A minibinder against an actinomycete SRCR domain-containing protein

The target is an SRCR domain-containing protein from Actinomycetes, possibly one domain of it: MTRGKKLVATAGLSAAFVLGFASTAHALGSGPLNLDNGTGHFSGQWEFYPQGTGHGGLHVWGSVCDDSADGNGVYGQGRVHGLSWSSQRGDSNGSAAGCGSENREFYDSATTYSSYGYYQVCTDDLGSDTCDVSARLNR

The starting design is a three-helix minibinder of 73 residues: NKEEEIKKEVEDDIKMLAEMAGKLGNPEKLGKLMIEDLKELFPDNPEEIEKYKKVIEKIVEKSKKELEEKKAQ

The two are predicted to dock like this:
Amino acid sequence: MTRGKKLVATAGLSAAFVLGFASTAHALGSGPLNLDNGTGHFSGQWEFYPQGTGHGGLHVWGSVCDDSADGNGVYGQGRVHGLSWSSQRGDSNGSAAGCGSENREFYDSATTYSSYGYYQVCTDDLGSDTCDVSARLNR
Amino acid sequence: NKEEEIKKEVEDDIKMLAEMAGKLGNPEKLGKLMIEDLKELFPDNPEEIEKYKKVIEKIVEKSKKELEEKKAQ
């Protein structure tokens, strides 16, 4: 083992290179997801299913929460690239603060597997909604 | 071809950003994340990165103005 050069101690240089690629190759995208639009928030997780597994697509689960008790409902929506936003889900009771449950798969199309998706949390506001949208959630 | 598919996806993302411009609570956050994605999507094409970055920045500025107008209502 040489302290002045990391090449010998990096029999793991190739292994670190392989581990980096192997981790990327074996792990579909997943992670925590936290969104906050100022009056509502989502707190949970996301993951992608493999291509060809049942319906495939983006799985999002957690809580859609209304942080304000004064009238506006809060909802979540998800999608994969190439498809439209899902139906709204969450705490739609605008008269009370609280949380609804999210646990949906946003499927790939029958013929096309998307490489990424999105989720958003919106407050249903007078005039137009206010939303916080995720970055790409990469498969 | 793969590069054309990536361009279409980026243009679709930009279309989504534009359609949501009046709804975004923090348009700068999303715009910054999209611009960072461009660097990974076009690692060998700085001209494409700059082209799409400018479009995203214009939409973000429009979205910020719309958000401020909405808050004033």
């Amino acid at each position: 083992m040489t302290r002045g050069k990391k090449l010998v101690a990096t029999a793991g240089l190739s292994a670190a290179f392989v581990l980096g690629f192997a981790s990327t190759a074996h792990a579909l995208g997943s992670g925590p997801l936290n969104l906050d639009n100022g009056t509502g928030h989502f707190s949970g997780q996301w993951e992608f299913y493999p291509q060809g597994t049942g319906h495939g697509g983006l799985h999002v689960w957690g809580s859609v929460c209304d942080d304000s008790a004064d009238g506006n409902g809060v909802y979540g929506q998800g999608r994969v690239h190439g498809l439209s936003w899902s139906s709204q889900r969450g705490d739609s009771n605008g008269s009370a603060a609280g949380c609804g449950s999210e646990n949906r798969e946003f499927y790939d199309s029958a013929t096309t597997y998307s490489s990424y998706g999105y989720y958003q949390v919106c407050t249903d506001d007078l005039g137009s909604d206010t939303c916080d949208v995720s970055a790409r959630l990469n498969r | 071809n793969k590069e054309e598919e990536i361009k279409k996806e980026v243009e679709d993302d930009i279309k989504m950003l534009a359609e949501m411009a009046g709804k975004l609570g923090n348009p700068e956050k999303l715009g910054k994340l999209m611009i960072e994605d461009l660097k990974e999507l076009f690692p060998d094409n700085p001209e494409e990165i700059e082209k799409y970055k400018k479009v995203i920045e214009k939409i973000v500025e429009k979205s910020k103005k719309e958000l401020e107008e909405k808050k004033a209502q």

All structures and binding outcomes here are predicted from models of the complex, and none is measured.

The binder's first helix lies across the target's His81, Tyr116 and Tyr118. The following loop makes backbone hydrogen bonds, through Lys23 and Gly25, to the target's strand residue Cys131. The second helix runs past the target's Asp132 and Ala135, and Lys70 of the third reaches its Ser128 and Thr130. Each variant is compared with the template, the best design up to that point.

Engineered into the starting design, L33F is predicted to tighten binding. In the second helix, both leucine and phenylalanine rest on the target's Ala135, but the broader ring may cover this small nonpolar side chain more fully. The binder's Asp13 also gains packing against the target's Tyr118. This variant becomes the template.

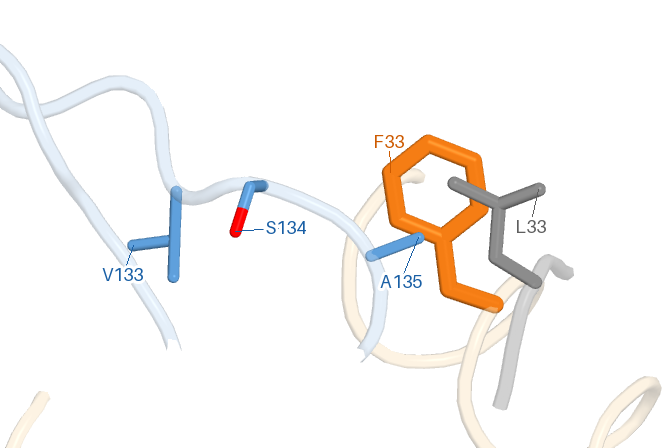
L33F beside the target's Val133, Ser134 and Ala135, with the old side chain gray, the new one orange and target residues blue. The close-ups each come from a single predicted structure, whose polar contacts are dashed; a bond that most other predictions lack is treated as absent in the text.

M34F, applied to this binder, yields predicted binding about equal to the template's. Met34, in the second helix, has no consistent contact with the target, whereas phenylalanine reaches the target's Tyr118. The added contact brings no evident benefit, and methionine stays.

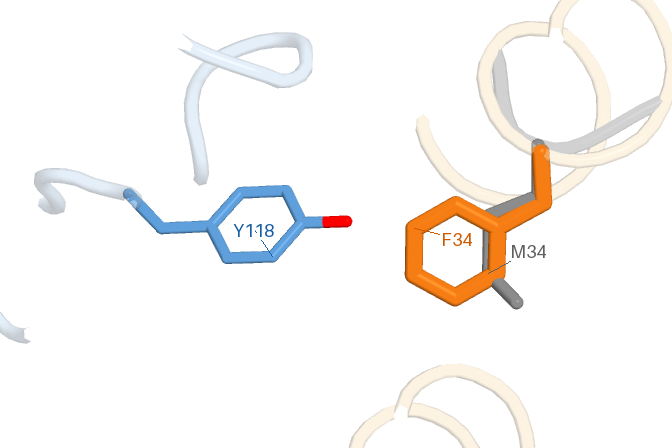
M34F with the target's Tyr118.

If L41D is tested, it should come out ahead of the template. Leu41, in the second helix, only grazes the target's Arg136, while aspartate forms a salt bridge with it. Pairing these charges apparently outweighs the loss of the binder's Asp13 bridge to the same arginine and its Glu9 hydrogen bond to the target's Ser115. Asp41 is carried forward.

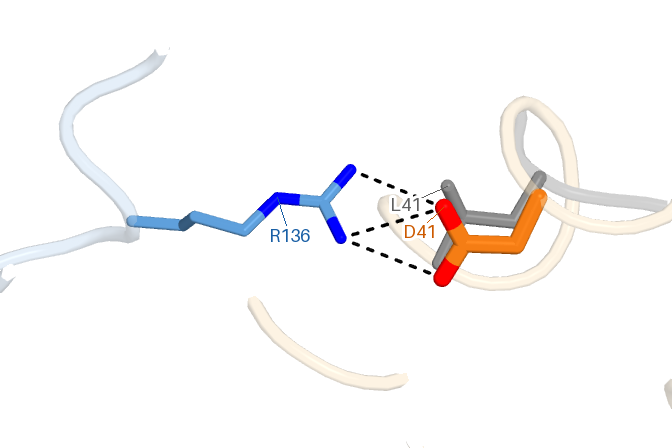
L41D with the target's Arg136.

The K29L variant's computed affinity is far lower than the template's. Lys29, in the second helix, forms a salt bridge with the target's Asp132, and with leucine no reliable complex emerges. A nonpolar side chain cannot answer that charge, which probably explains the loss.

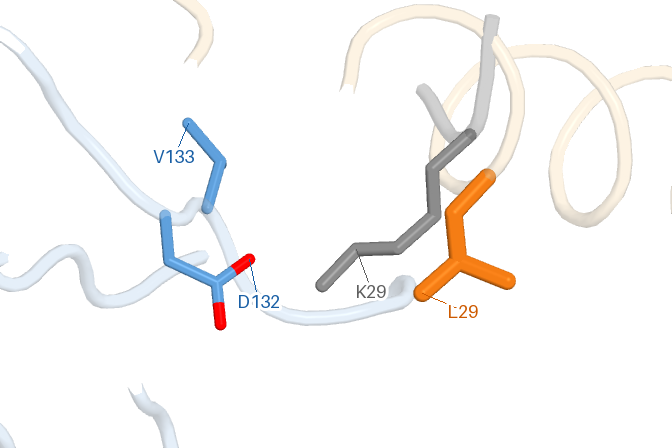
K29L with the target's Asp132 and Val133.

With L30N+F33Y, predicted binding goes down sharply. In the template these second-helix residues lie against the target's Val133 and Ala135, respectively; the variant has no dependable placement. Both replacements add polar groups at nonpolar contacts, and this variant alone cannot apportion the blame.

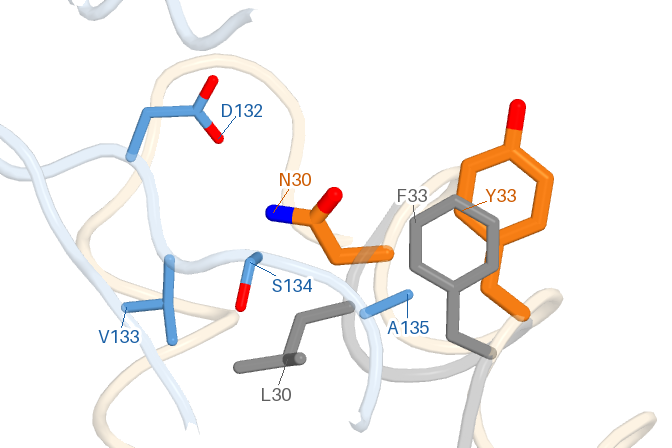
L30N+F33Y laid onto the template's pose, with the target's Asp132 through Ala135.

Where G25S is made, modelled affinity falls steeply. The loop's Gly25 hydrogen-bonds backbone to backbone with the target's Cys131, and the serine variant finds no convincing binding position. Serine offers the same backbone groups, so the contacts do not explain the result.

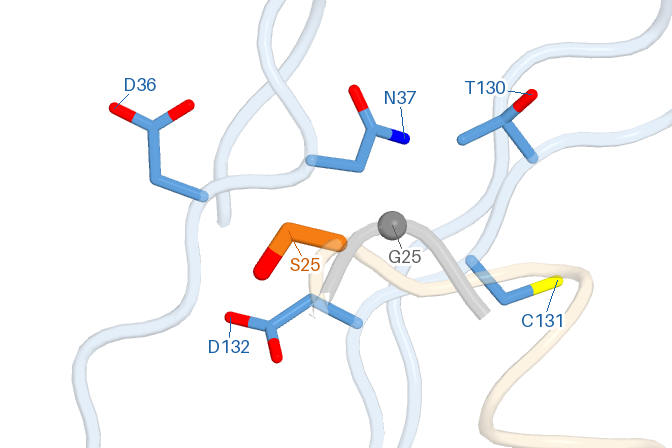
G25S laid onto the template's pose, with the target's Asp36, Asn37 and Thr130 through Asp132.

Introduced into the template, A21P is predicted to loosen binding greatly. Ala21 makes no regular target contact, yet the proline variant cannot be placed with confidence. Proline lacks the amide hydrogen that helices rely on, and may distort the end of the first helix and the binding loop beyond it.

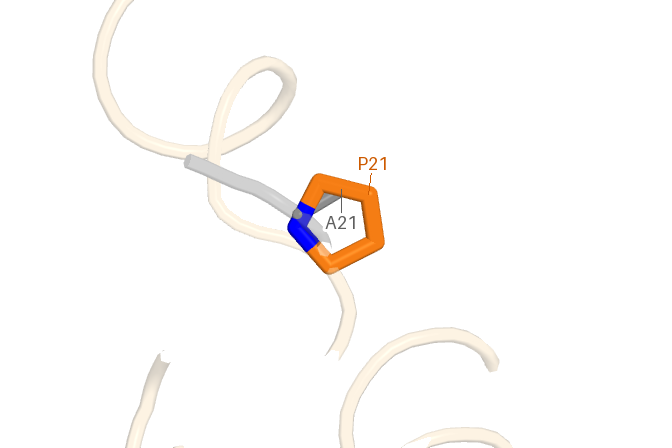
A21P, with no target residue close enough to be drawn.

M20N yields a much looser binder in the model. Met20, in the first helix, leans on the target's Cys131, while asparagine leaves the binding arrangement uncertain. A short polar amide is probably a poor substitute for a long nonpolar chain here.

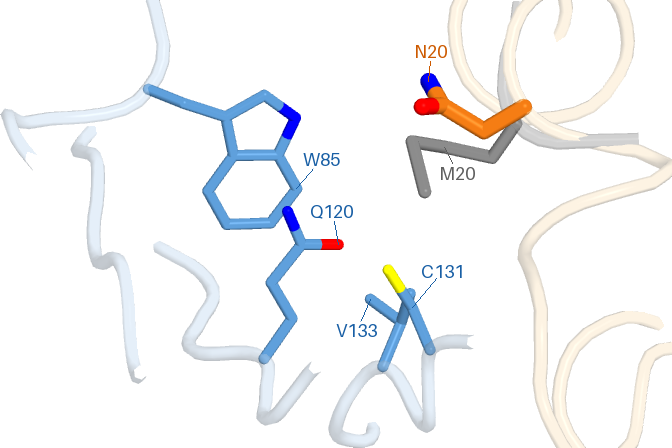
M20N laid onto the template's pose, with the target's Trp85, Gln120, Cys131 and Val133.

If L24M is tested, it should finish far behind the template. The loop's Leu24 packs against the target's Val133; methionine gives up that contact and merely brushes the target's Cys131. Both side chains are nonpolar, so leucine's branched shape is probably what suits this spot.

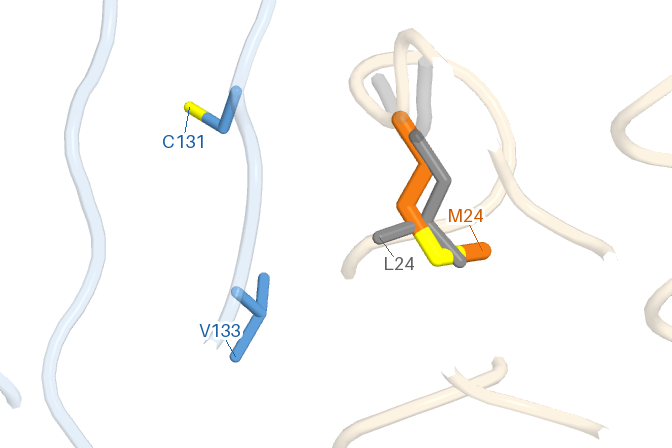
L24M with the target's Cys131 and Val133.

The D13N+E40R variant's predicted affinity is far lower, and its placement is unreliable. In the template, first-helix Asp13 packs against and hydrogen-bonds to the target's Tyr116 and Tyr118, and second-helix Glu40 forms a salt bridge with the target's Arg136. Asparagine may weaken those hydrogen bonds, and arginine may repel Arg136; either could be responsible.

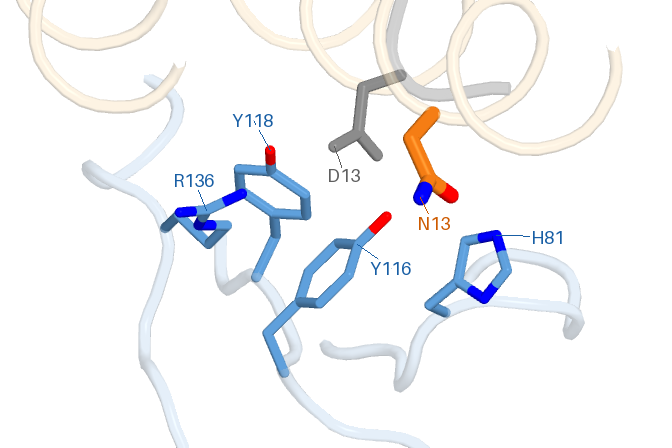
D13N laid onto the template's pose, with the target's His81, Tyr116, Tyr118 and Arg136.

With E9Q, predicted binding stays put. Like Glu9 in the first helix, glutamine packs on the target's Tyr116 and keeps the backbone hydrogen bond to it, and it also touches the target's His81. The charge seems dispensable, but the template is unchanged.

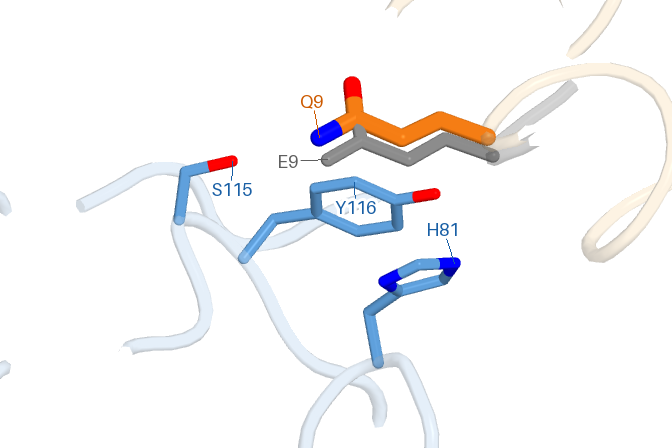
E9Q with the target's His81, Ser115 and Tyr116.

Where D13F is made, computed affinity drops steeply. Phenylalanine cannot reproduce aspartate's hydrogen bonds to the target's Tyr116 and Tyr118, and no credible complex results. The site appears to need a compact hydrogen-bond acceptor, and a bulky ring may also crowd it.

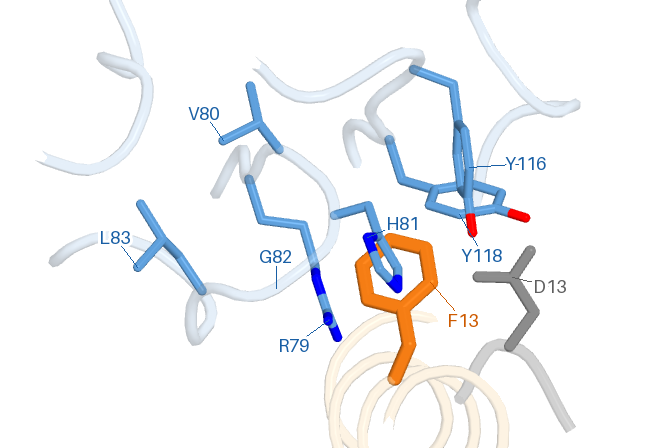
D13F laid onto the template's pose, with the target's Arg79 through Leu83, Tyr116 and Tyr118.

Engineered into the template, G25S+V55E is predicted to tighten binding. Ser25 keeps glycine's backbone bond to the target's Cys131, adds a side-chain hydrogen bond to that backbone, and packs on the target's Asn37. Position 55, in the third helix, has no lasting target contact as valine or glutamate. Since G25S alone fares badly, serine's benefit appears to depend on Glu55, for reasons the contacts do not reveal; V55E is untested alone. Both replacements are carried forward.

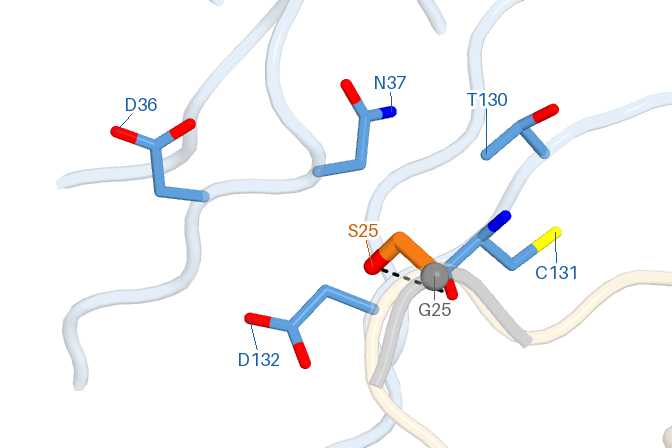
G25S with the target's Asp36, Asn37 and Thr130 through Asp132.

E9Q, applied to this new template, again yields roughly equivalent predicted binding. Glutamine retains glutamate's contacts with the target's Tyr116 and adds packing on its His81, again suggesting that the charge matters little. Glu9 stays.

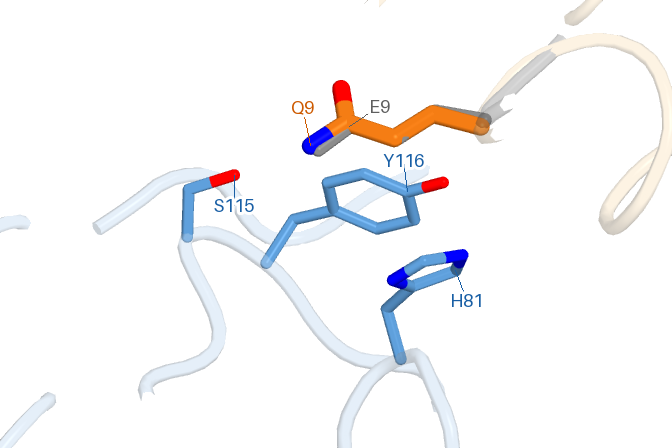
E9Q with the target's His81, Ser115 and Tyr116.

If F33Y is tested, it should come out about level with the template. Either ring rests on the target's Ala135, and phenylalanine is kept. This tolerance points to L30N as the likelier cause of the earlier L30N+F33Y loss, although the template has since changed.

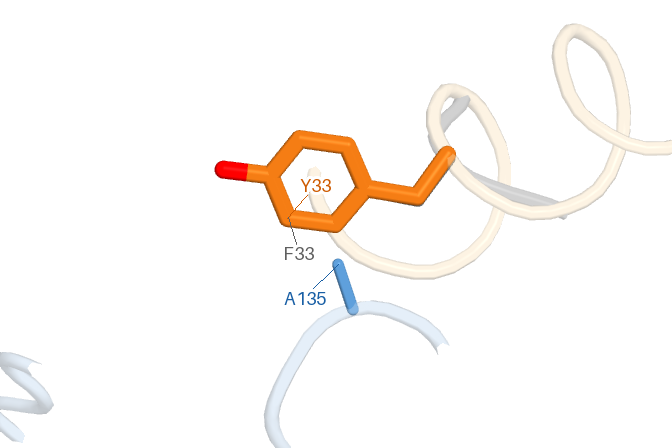
F33Y with the target's Ala135.

The L30M variant's modelled affinity is about the same as the template's. Methionine preserves leucine's contact with the target's Val133 and also reaches its Tyr118, while the binder's Met20 shifts from Cys131 to the target's Trp85 and Val133. The nonpolar contacts seem to rearrange without net gain, and Leu30 remains.

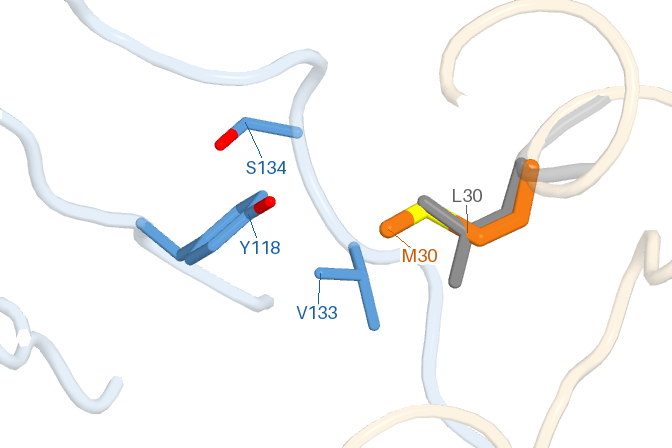
L30M with the target's Tyr118, Val133 and Ser134.

The best design overall carries G25S+L33F+L41D+V55E, has a confidently modelled interface and is predicted to bind far better than the start: NKEEEIKKEVEDDIKMLAEMAGKLSNPEKLGKFMIEDLKEDFPDNPEEIEKYKKEIEKIVEKSKKELEEKKAQ

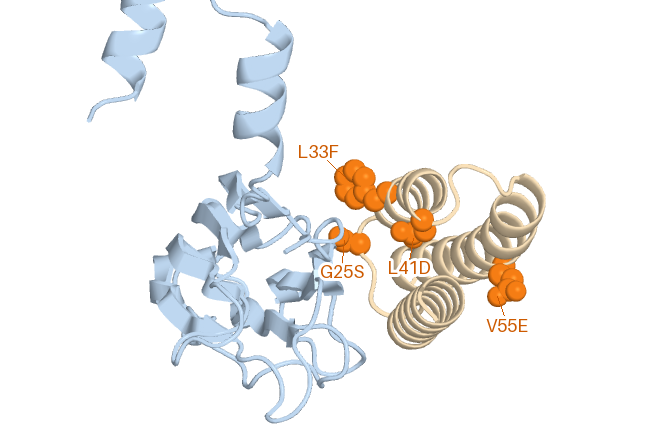
The final complex, with the target pale blue, the binder pale orange and side chains that differ from the start as orange spheres.

The predictions favor a binder that covers the target's Cys131, Val133 and Ala135 with nonpolar side chains: methionine at binder position 20, leucine at 24, leucine or methionine at 30, and an aromatic ring at 33. Around these, they favor Asp13 facing the target's Tyr116 and Tyr118, Lys29 facing its Asp132, and the acidic Asp37, Glu40 and Asp41 around its Arg136. The loop pairs with the target's backbone at Cys131, with serine at 25 favored only alongside Glu55. Positions 9 and 34 tolerate the alternatives tried, though extra contacts there bring no clear gain. The predictions disfavor nonpolar replacements at 13 and 29, proline at 21, methionine at 24, and asparagine at 20 and probably at 30.